Mutating an antibody Fv against an anti-sigma factor antagonist

The target is an anti-sigma factor antagonist from Desulfobacterales, its residues written without a prefix: MELSKKDVDGTVVVSVRGKLDTVAASEFEKYIVEQVDKSENSLIVNMSELIYIASAGLRAVLAATKKLREKQKDILLVGLQKTVKDVFKIAGFLSFCKVFDTEESALEQI

The starting Fv, with heavy (H:) and light (L:) chains each numbered sequentially: VH: DVQLQESGPGLVKPSQSLSLTCSVTGYPMGDDDYWSWIRQFPGNKLEWMGYILFDDITVFNPSLKSRFSITRDTSKNQFFLKLNSVTTEDTATYYCTRGRLYLPYFDFWGQGTSVTVSS VL: DIQLTQTTSSLSASLGDRVTISCRASQDVEDKLNWYQQKPDGTVKLLIYYASNLHSGVPSRFTASGSGRDYSLAISNLEQEDIATYFCQQNDELPATFGGGTKLEIK

Folding the sequences together gives this model.
Amino acid sequence: MELSKKDVDGTVVVSVRGKLDTVAASEFEKYIVEQVDKSENSLIVNMSELIYIASAGLRAVLAATKKLREKQKDILLVGLQKTVKDVFKIAGFLSFCKVFDTEESALEQI
Amino acid sequence: DVQLQESGPGLVKPSQSLSLTCSVTGYPMGDDDYWSWIRQFPGNKLEWMGYILFDDITVFNPSLKSRFSITRDTSKNQFFLKLNSVTTEDTATYYCTRGRLYLPYFDFWGQGTSVTVSS
Amino acid sequence: DIQLTQTTSSLSASLGDRVTISCRASQDVEDKLNWYQQKPDGTVKLLIYYASNLHSGVPSRFTASGSGRDYSLAISNLEQEDIATYFCQQNDELPATFGGGTKLEIK
């Protein structure tokens, strides 16, 4: 699993690549929660190169979502591949996660 | 081998609550599973009622969300159905099932338990 | 909600026959269509998942195909144990939904 971040006009965009398995999930959670704690804005997570997500990865997204909602902000997910999107659907996460095809479209909603 | 078995009353009076237990054996309930209730009405119609997954996240059929709840006790390897304010239209055979987060199907089913709602 | 239609509610066939059961979805379900067998005693088993994949332990005389909105289950060399009701089910969109079932009888 590989993580990177960039700042786009005050909004942090985190990119996650590879497999977000149980082992990787704690690193991922720490990484995105740190960005939520430091930022006044919503968080964009680009998942376009994410091919696998375990329940621990979904739990990390949920934790970040709860912290963002305390600030009346959202988590915005970009580029979910079909198999990963299906996991989000089954878990019921698409009812509270905002999903976009591109970073550009996600940035327009901030 | 995963085995599921439903248990509970076979007869419930209208306006009361229906409570069912699903006991899971041969497999510890995991974080990558979802555990469902599915009912079959007289006339064969199957209805997915909802499921429970990790951290007690629940997903419900919108037709039932105000009356229906699912809970679990992973220490007992069990999950539960509660359906409030039942009517005769809730008469059905109730099945508990397992699914996996990666796979869009219900791979193990209990035997089913018949529930009649009648005065 | 996605509606699944099994237009044939019952079939009658002879031992050794081949039968085909159809299922039509109200929209494209992206191959997330499954088939279940319900025996007369009420027991339910998964037969086919993701349109065409045979579940572990299911005899190879069961096959399935389809895409988009149109799916089918075929049973070759019918045996007495194949007397059952067959249901299609989709899990592309919540709520998960089932077809009305097709009851297979041996004459």

All structures and binding effects described here are computed predictions rather than measurements.

1. Do H:Tyr34→Ala, H:Leu101→Ser and H:Tyr102→Arg cost us anything in binding? Result: Yes, much predicted binding is lost. H:Ala34 cannot reach Ile90 as the tyrosine does, and H:Ser101 puts a polar group beside nonpolar Val87 and Ile90. H:Arg102 still lies against Tyr52 and Val87 but lacks the hydrogen bonds to Tyr52 and the Ile53 backbone. Poorer coverage of this hydrophobic surface is a likely cause.

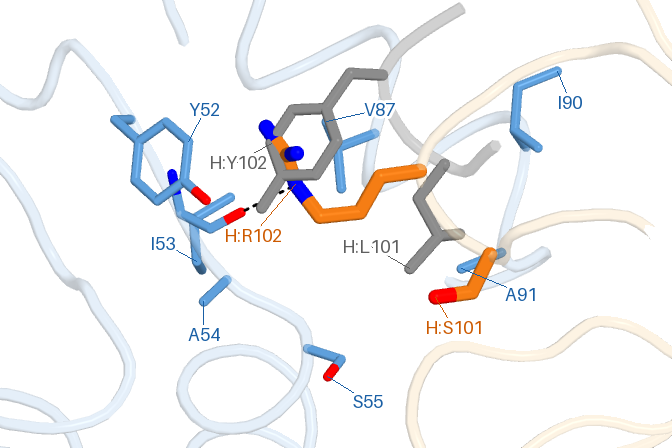
H:Tyr102→Arg and H:Leu101→Ser near Tyr52, Val87 and Ile90, with old side chains gray, new ones orange and target residues blue. The close-ups each come from a single predicted structure, whose polar contacts are dashed; the discussion ignores those that don't recur across predictions.

2. How do H:Tyr51→Ile and H:Leu53→Ser look for binding? Result: Poor; modelled binding deteriorates sharply. H:Ile51 keeps contact with Ile90 but has no hydroxyl to bond to its backbone. H:Ser53 trades packing against Ala91 for a hydrogen bond to that residue's backbone, which may not repay the lost nonpolar contact.

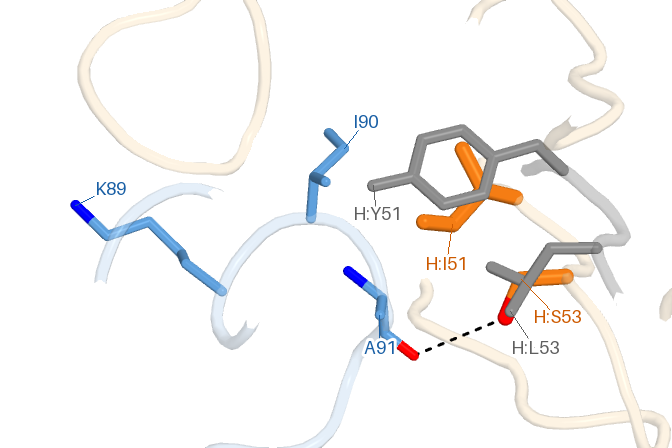
H:Tyr51→Ile and H:Leu53→Ser beside target Lys89, Ile90 and Ala91.

3. Do H:Leu53→Tyr, H:Leu103→Phe and L:Leu94→Ile damage binding? Result: They do; predicted binding suffers. H:Tyr53 keeps the Ala91 contact, bonds to its backbone and reaches Phe93. H:Phe103 loses a faint touch on Ile90, L:Ile94 stays marginal, and H:Tyr102 loses its hydrogen bond to Tyr52. These mixed changes do not clearly explain the decline.

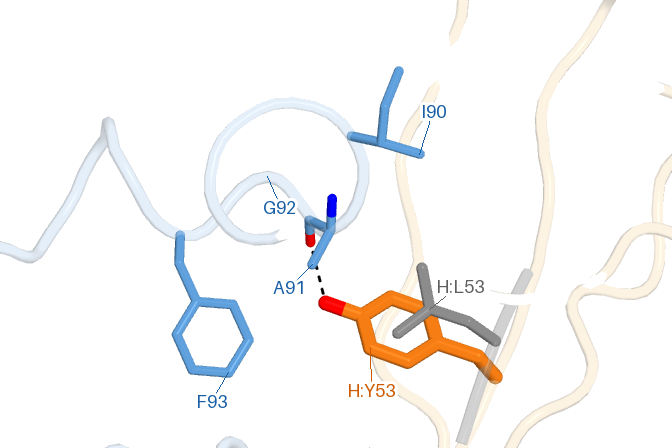
H:Leu53→Tyr beside target Ala91, Gly92 and Phe93.

4. Do H:Phe54→Tyr and L:Glu30→Tyr push affinity up or down? Result: Far down, by prediction. H:Phe54 nestles among Ser55, Leu58, Arg59 and Phe93, whereas tyrosine retains only the last two, perhaps because its hydroxyl fits poorly there. L:Tyr30 gains packing against Lys82 but removes a negative charge near that lysine, so either mutation could be responsible.

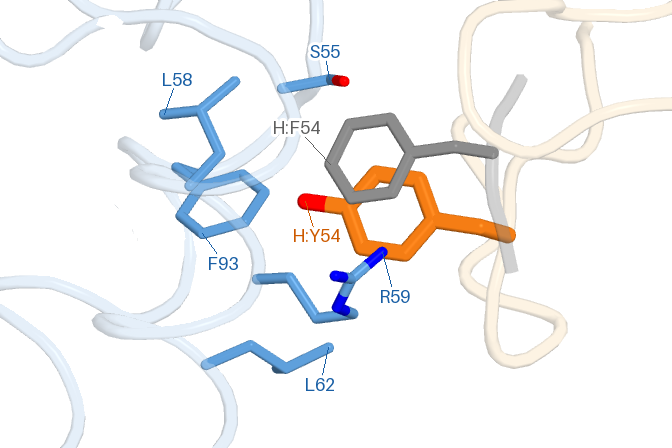
H:Phe54→Tyr among target Ser55, Leu58, Arg59 and Phe93.

5. Is the combination of H:Tyr51→Arg, H:Leu101→Ile and H:Pro104→Tyr an upgrade? Result: No, a predicted downgrade. H:Arg51 preserves both interactions with Ile90, while two previously marginal CDR-H3 positions engage: H:Ile101 with Ala91, and H:Tyr104 with Asp86 and Ile90. However, H:Asp32 loses its bond to the Ser55 backbone and H:Asp55 its packing against Arg59, suggesting that the new side chains disturb the fit elsewhere.

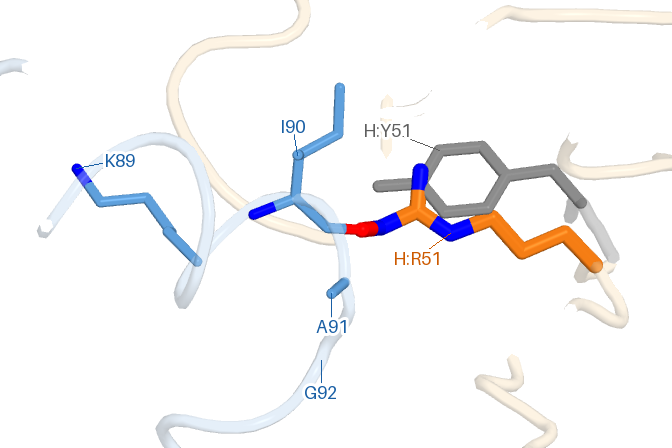
H:Tyr51→Arg beside target Lys89, Ile90 and Ala91.

6. Are H:Asp32→Leu, H:Tyr34→Trp and L:Asp92→Arg harmful or helpful? Result: Very harmful, the prediction suggests. No reliable bound arrangement emerges, so the new contacts are unknown. Leucine cannot reproduce the side-chain hydrogen bonding of H:Asp32 at Ser55, tryptophan adds bulk at Ile90, and arginine reverses the charge that pairs with Lys89. Any of these could contribute.

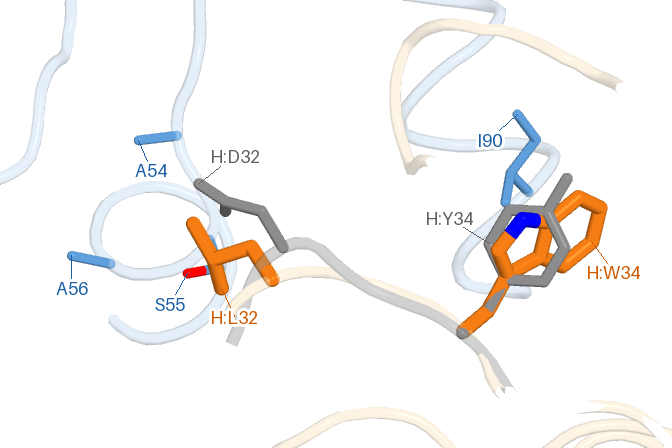
H:Asp32→Leu and H:Tyr34→Trp, overlaid on the working design's pose near target Ser55 and Ile90.

7. Is there a binding cost to H:Tyr102→Phe, H:Leu103→Gly and L:Asp31→Asn? Result: No cost; predicted binding roughly holds. H:Phe102 gives up the hydrogen bonds to Tyr52 and Ile53 but rests against Tyr52, Thr83 and Val87, suggesting that the ring matters more than the hydroxyl. H:Gly103 loses only a glancing contact, and L:Asn31, like the aspartate, has no stable partner. The starting Fv remains the working design.

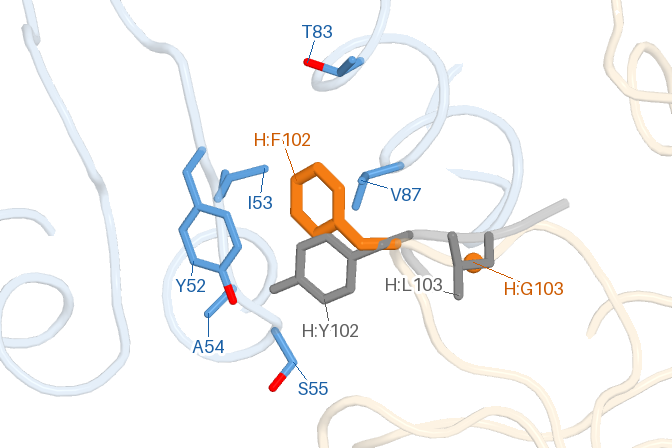
H:Tyr102→Phe and H:Leu103→Gly near target Tyr52, Thr83 and Val87.

8. How does binding look with H:Phe54→Lys, H:Ile57→Trp and L:Tyr50→Asp? Result: Poor; computed binding deteriorates. H:Lys54 abandons the aromatic packing and only grazes Ser55; its charge probably sits badly near Arg59. H:Trp57 extends beyond Phe93 to Leu62, Phe96 and the Ala91 backbone, but the H:Asp31 salt bridge to Arg59 disappears. Neither L:Tyr50 nor its replacement steadily engages the target.

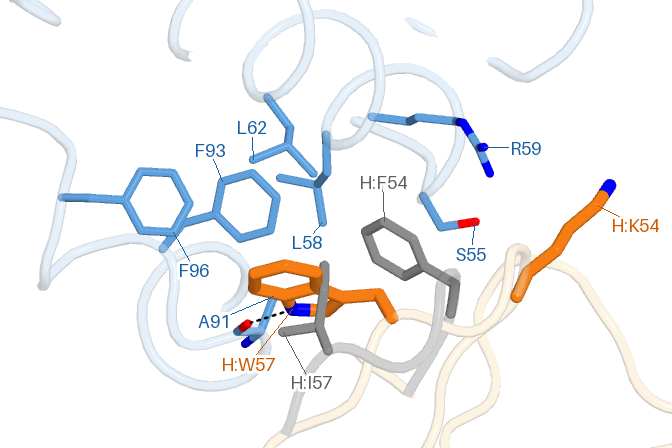
H:Ile57→Trp and H:Phe54→Lys near target Arg59, Leu62, Phe93 and Phe96.

9. Do H:Asp31→Gln and L:Lys32→His damage binding? Result: They don't; predicted binding is about stable. Salt bridges become hydrogen bonds to the same partners, H:Gln31 to Arg59 and L:His32 to Asp86, with the histidine also packing there. Neutral polar groups thus seem adequate in this pairing. Neither mutation is kept.

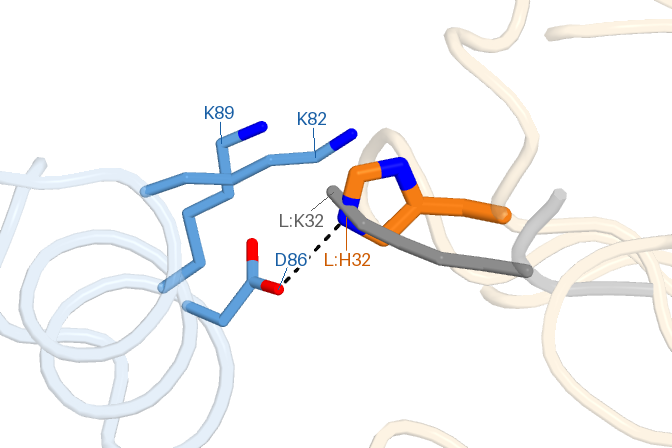
L:Lys32→His beside target Lys82, Asp86 and Lys89.

10. Which way do H:Gly30→Asn and L:Lys32→Arg push affinity? Result: Up, in the model. L:Arg32 retains the Asp86 salt bridge and adds packing against Lys82, which replaces Lys89 as its nearby like charge. H:Asn30, like the glycine, has no stable target contact, and H:Tyr102 loses its hydrogen bonds. Arginine's reach may explain the gain, though asparagine could influence loop shape. Both mutations enter the working design.

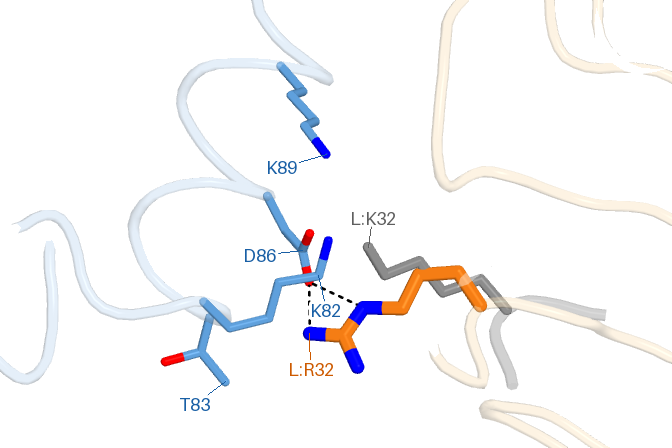
L:Lys32→Arg beside target Lys82, Asp86 and Lys89.

11. Do H:Ile57→Leu, H:Tyr102→Phe and H:Tyr105→Arg make an upgrade? Result: Yes, a predicted upgrade. H:Phe102 covers Thr83 and Val87 in addition to Tyr52, while H:Leu57 stays peripheral and H:Arg105 remains without steady contact. Nearby, H:Leu103 settles against Thr83, and H:Pro104 against Asp86 and Ile90. Closer seating of CDR-H3 on this target helix plausibly underlies the gain, and all three mutations are kept.

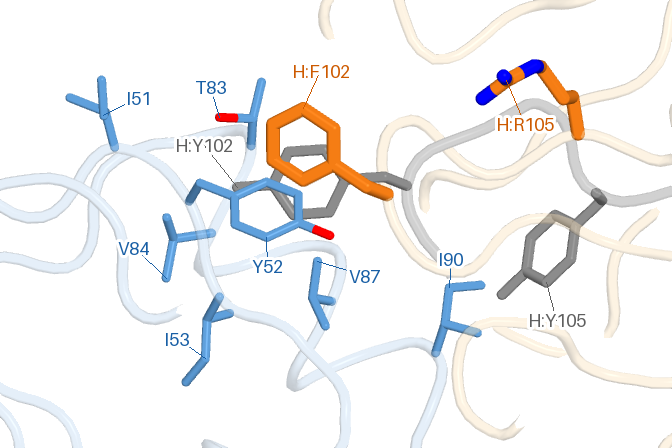
H:Tyr102→Phe and H:Tyr105→Arg with target Tyr52, Thr83 and Val87.

12. Are H:Val59→Ile and H:Pro104→Phe harmful or helpful? Result: Harmful to predicted binding, apparently. H:Ile59 reaches Ala91, and H:Phe104 adds Val87 to the proline's contacts. Yet H:Leu103 leaves Thr83, and two light-chain links in the working design vanish: L:Asp31 to Lys82 and L:Tyr50 to Asp86. The larger ring may displace its neighbours.

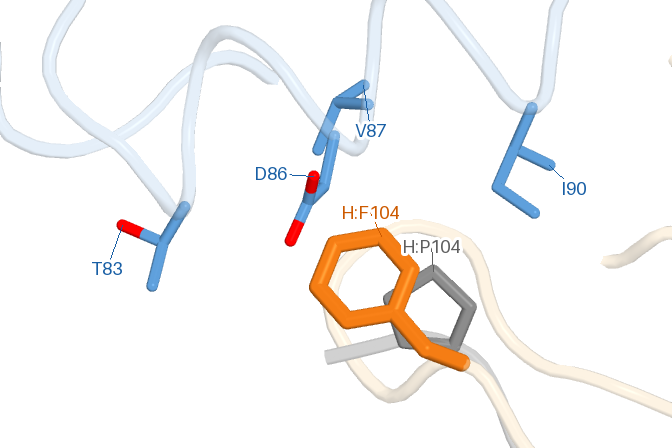
H:Pro104→Phe beside target Asp86, Val87 and Ile90.

13. Do H:Asp31→Glu, H:Leu101→Tyr and H:Pro104→His cost us any binding? Result: Yes, the predicted loss is large. H:Glu31 preserves the Arg59 salt bridge, H:His104 keeps the proline's partners, and H:Tyr101 adds hydrogen bonds to the backbone of Ile53, Ala54 and Ser55. Both H:Phe102 and H:Leu103 lose their packing against Thr83, but the contacts alone hardly explain so steep a fall.

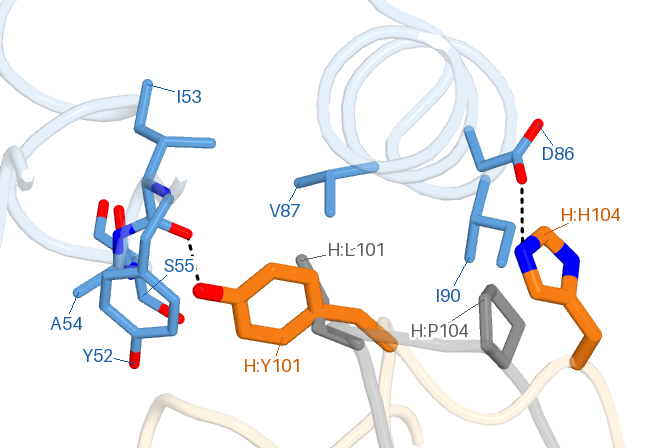
H:Leu101→Tyr and H:Pro104→His near target Ile53, Ser55, Asp86 and Ile90.

14. How do H:Asp32→Thr, H:Pro104→Met and L:Asn91→Glu look for binding? Result: Very poor; predicted binding deteriorates greatly. The complex is too uncertain to assign new contacts. Threonine may fail to hold Ser55 as aspartate does, methionine removes proline's rigidity beside Asp86 and Ile90, and glutamate adds charge where asparagine skims Lys89 and Ile90.

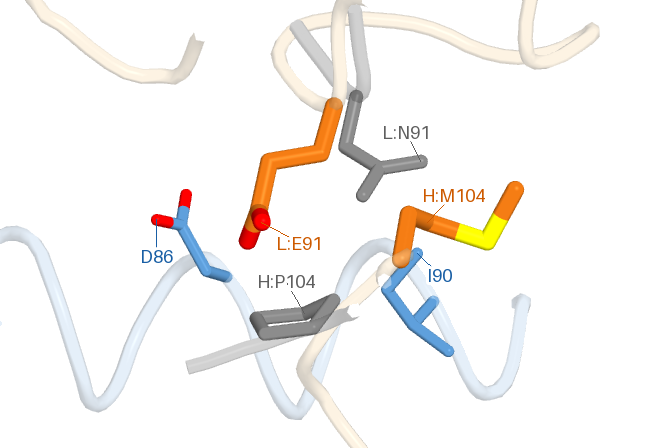
H:Pro104→Met and L:Asn91→Glu, overlaid on the working design's pose near target Asp86 and Ile90.

15. Is binding damaged by H:Tyr51→Ile, H:Pro104→His and L:Tyr50→Met? Result: It isn't; modelled binding stays about level. H:Ile51 loses the bond to the Ile90 backbone, and L:Met50 gives up contacts with Lys82, Thr83 and Asp86. A new hydrogen bond from H:His104 to the Asp86 backbone and a salt bridge from L:Asp92 to Lys82 may compensate. The working design is unchanged.

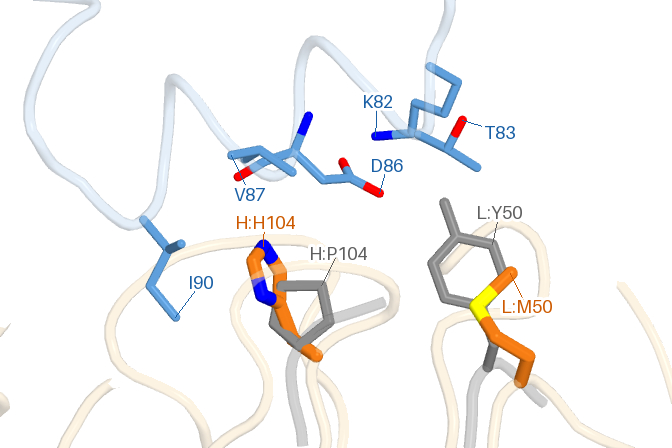
H:Pro104→His and L:Tyr50→Met with target Lys82, Thr83, Asp86 and Ile90.

16. Do H:Val59→Ile, L:Val29→Ile and L:Leu94→Ile move affinity up or down? Result: Up, as computed. H:Ile59 brushes Ala91 and Gly92 as well as Ile90, L:Ile29 remains without stable target contact, and L:Ile94 loses a faint touch on Lys89. These small changes do not explain the gain. All three mutations join the working design.

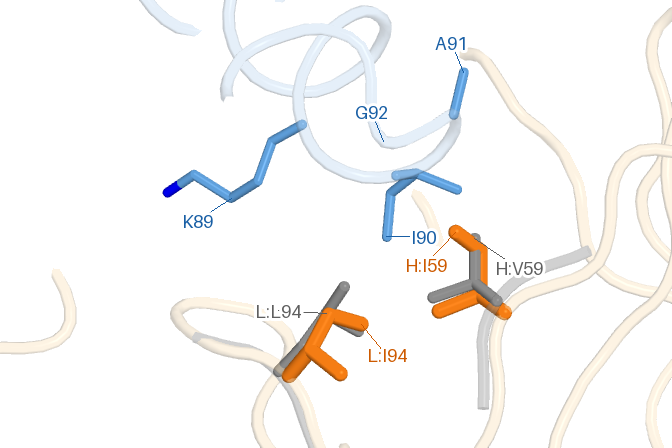
H:Val59→Ile and L:Leu94→Ile with target Lys89, Ile90, Ala91 and Gly92.

17. Is the set H:Asp31→Tyr, H:Phe102→Leu and H:Pro104→Trp an upgrade? Result: No, a large predicted downgrade. H:Tyr31 forfeits the Arg59 salt bridge and the backbone-mediated bond to Ser55. H:Leu102 no longer packs against Thr83, and H:Trp104 keeps Ile90 but loses Asp86. Losses in both CDR-H1 and CDR-H3 probably add up.

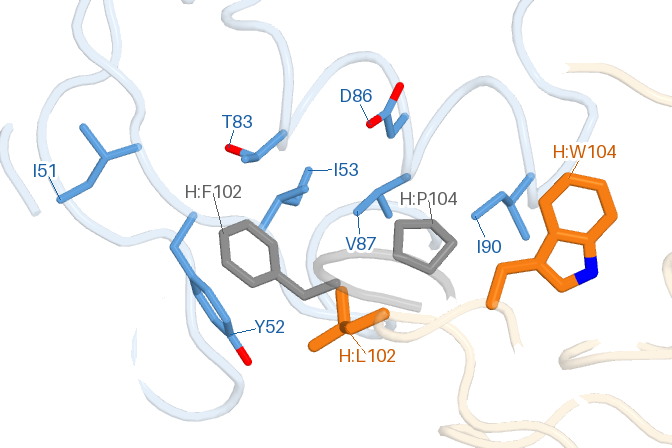
H:Phe102→Leu and H:Pro104→Trp near target Tyr52, Thr83, Asp86 and Ile90.

The best design is variant 16, predicted to bind far better than the start. It carries H:Gly30→Asn, H:Ile57→Leu, H:Val59→Ile, H:Tyr102→Phe, H:Tyr105→Arg, L:Val29→Ile, L:Lys32→Arg and L:Leu94→Ile.

Its sequence: VH: DVQLQESGPGLVKPSQSLSLTCSVTGYPMNDDDYWSWIRQFPGNKLEWMGYILFDDLTIFNPSLKSRFSITRDTSKNQFFLKLNSVTTEDTATYYCTRGRLFLPRFDFWGQGTSVTVSS VL: DIQLTQTTSSLSASLGDRVTISCRASQDIEDRLNWYQQKPDGTVKLLIYYASNLHSGVPSRFTASGSGRDYSLAISNLEQEDIATYFCQQNDEIPATFGGGTKLEIK

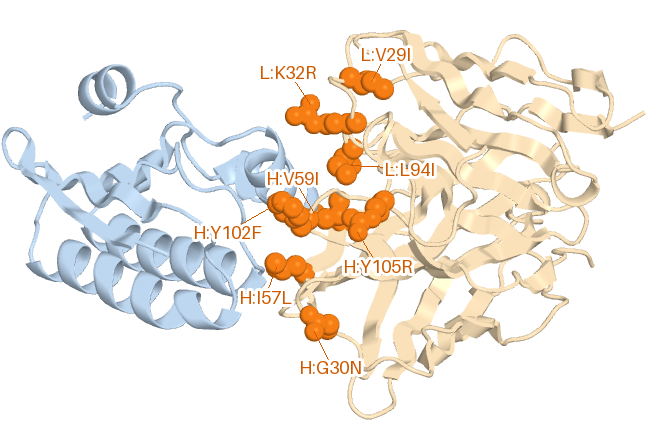
The whole final complex, with the target pale blue, the binder pale orange and side chains that differ from the start as orange spheres.

What does this target want from a binder? Every variant combines mutations, so preferences at single positions are inferences. The predictions favor close hydrophobic packing: H:Tyr34 and H:Tyr51 on Ile90, H:Leu53 on Ala91, H:Phe54 against Leu58 and Phe93, and H:Leu101 on Val87 and Ile90. They also favor an aromatic ring at H:102, spanning Tyr52, Thr83 and Val87, with no need for a hydroxyl, and a compact proline at H:104.

Around that core, the predictions favor complementary polar groups. H:Asp32 bonds to Ser55, H:Asp31 and H:Asp55 pair with Arg59, L:Asp31 with Lys82, L:Arg32 with Asp86, and L:Asp92 with Lys89.

They argue against replacing H:Asp32, H:Leu53, H:Phe54 or H:Leu101, since every variant that does so fares worse. Bulk at H:104 is also risky, with only one histidine-bearing variant breaking even. Extra contacts at one position often come with losses elsewhere, so they are no assurance of better predicted binding.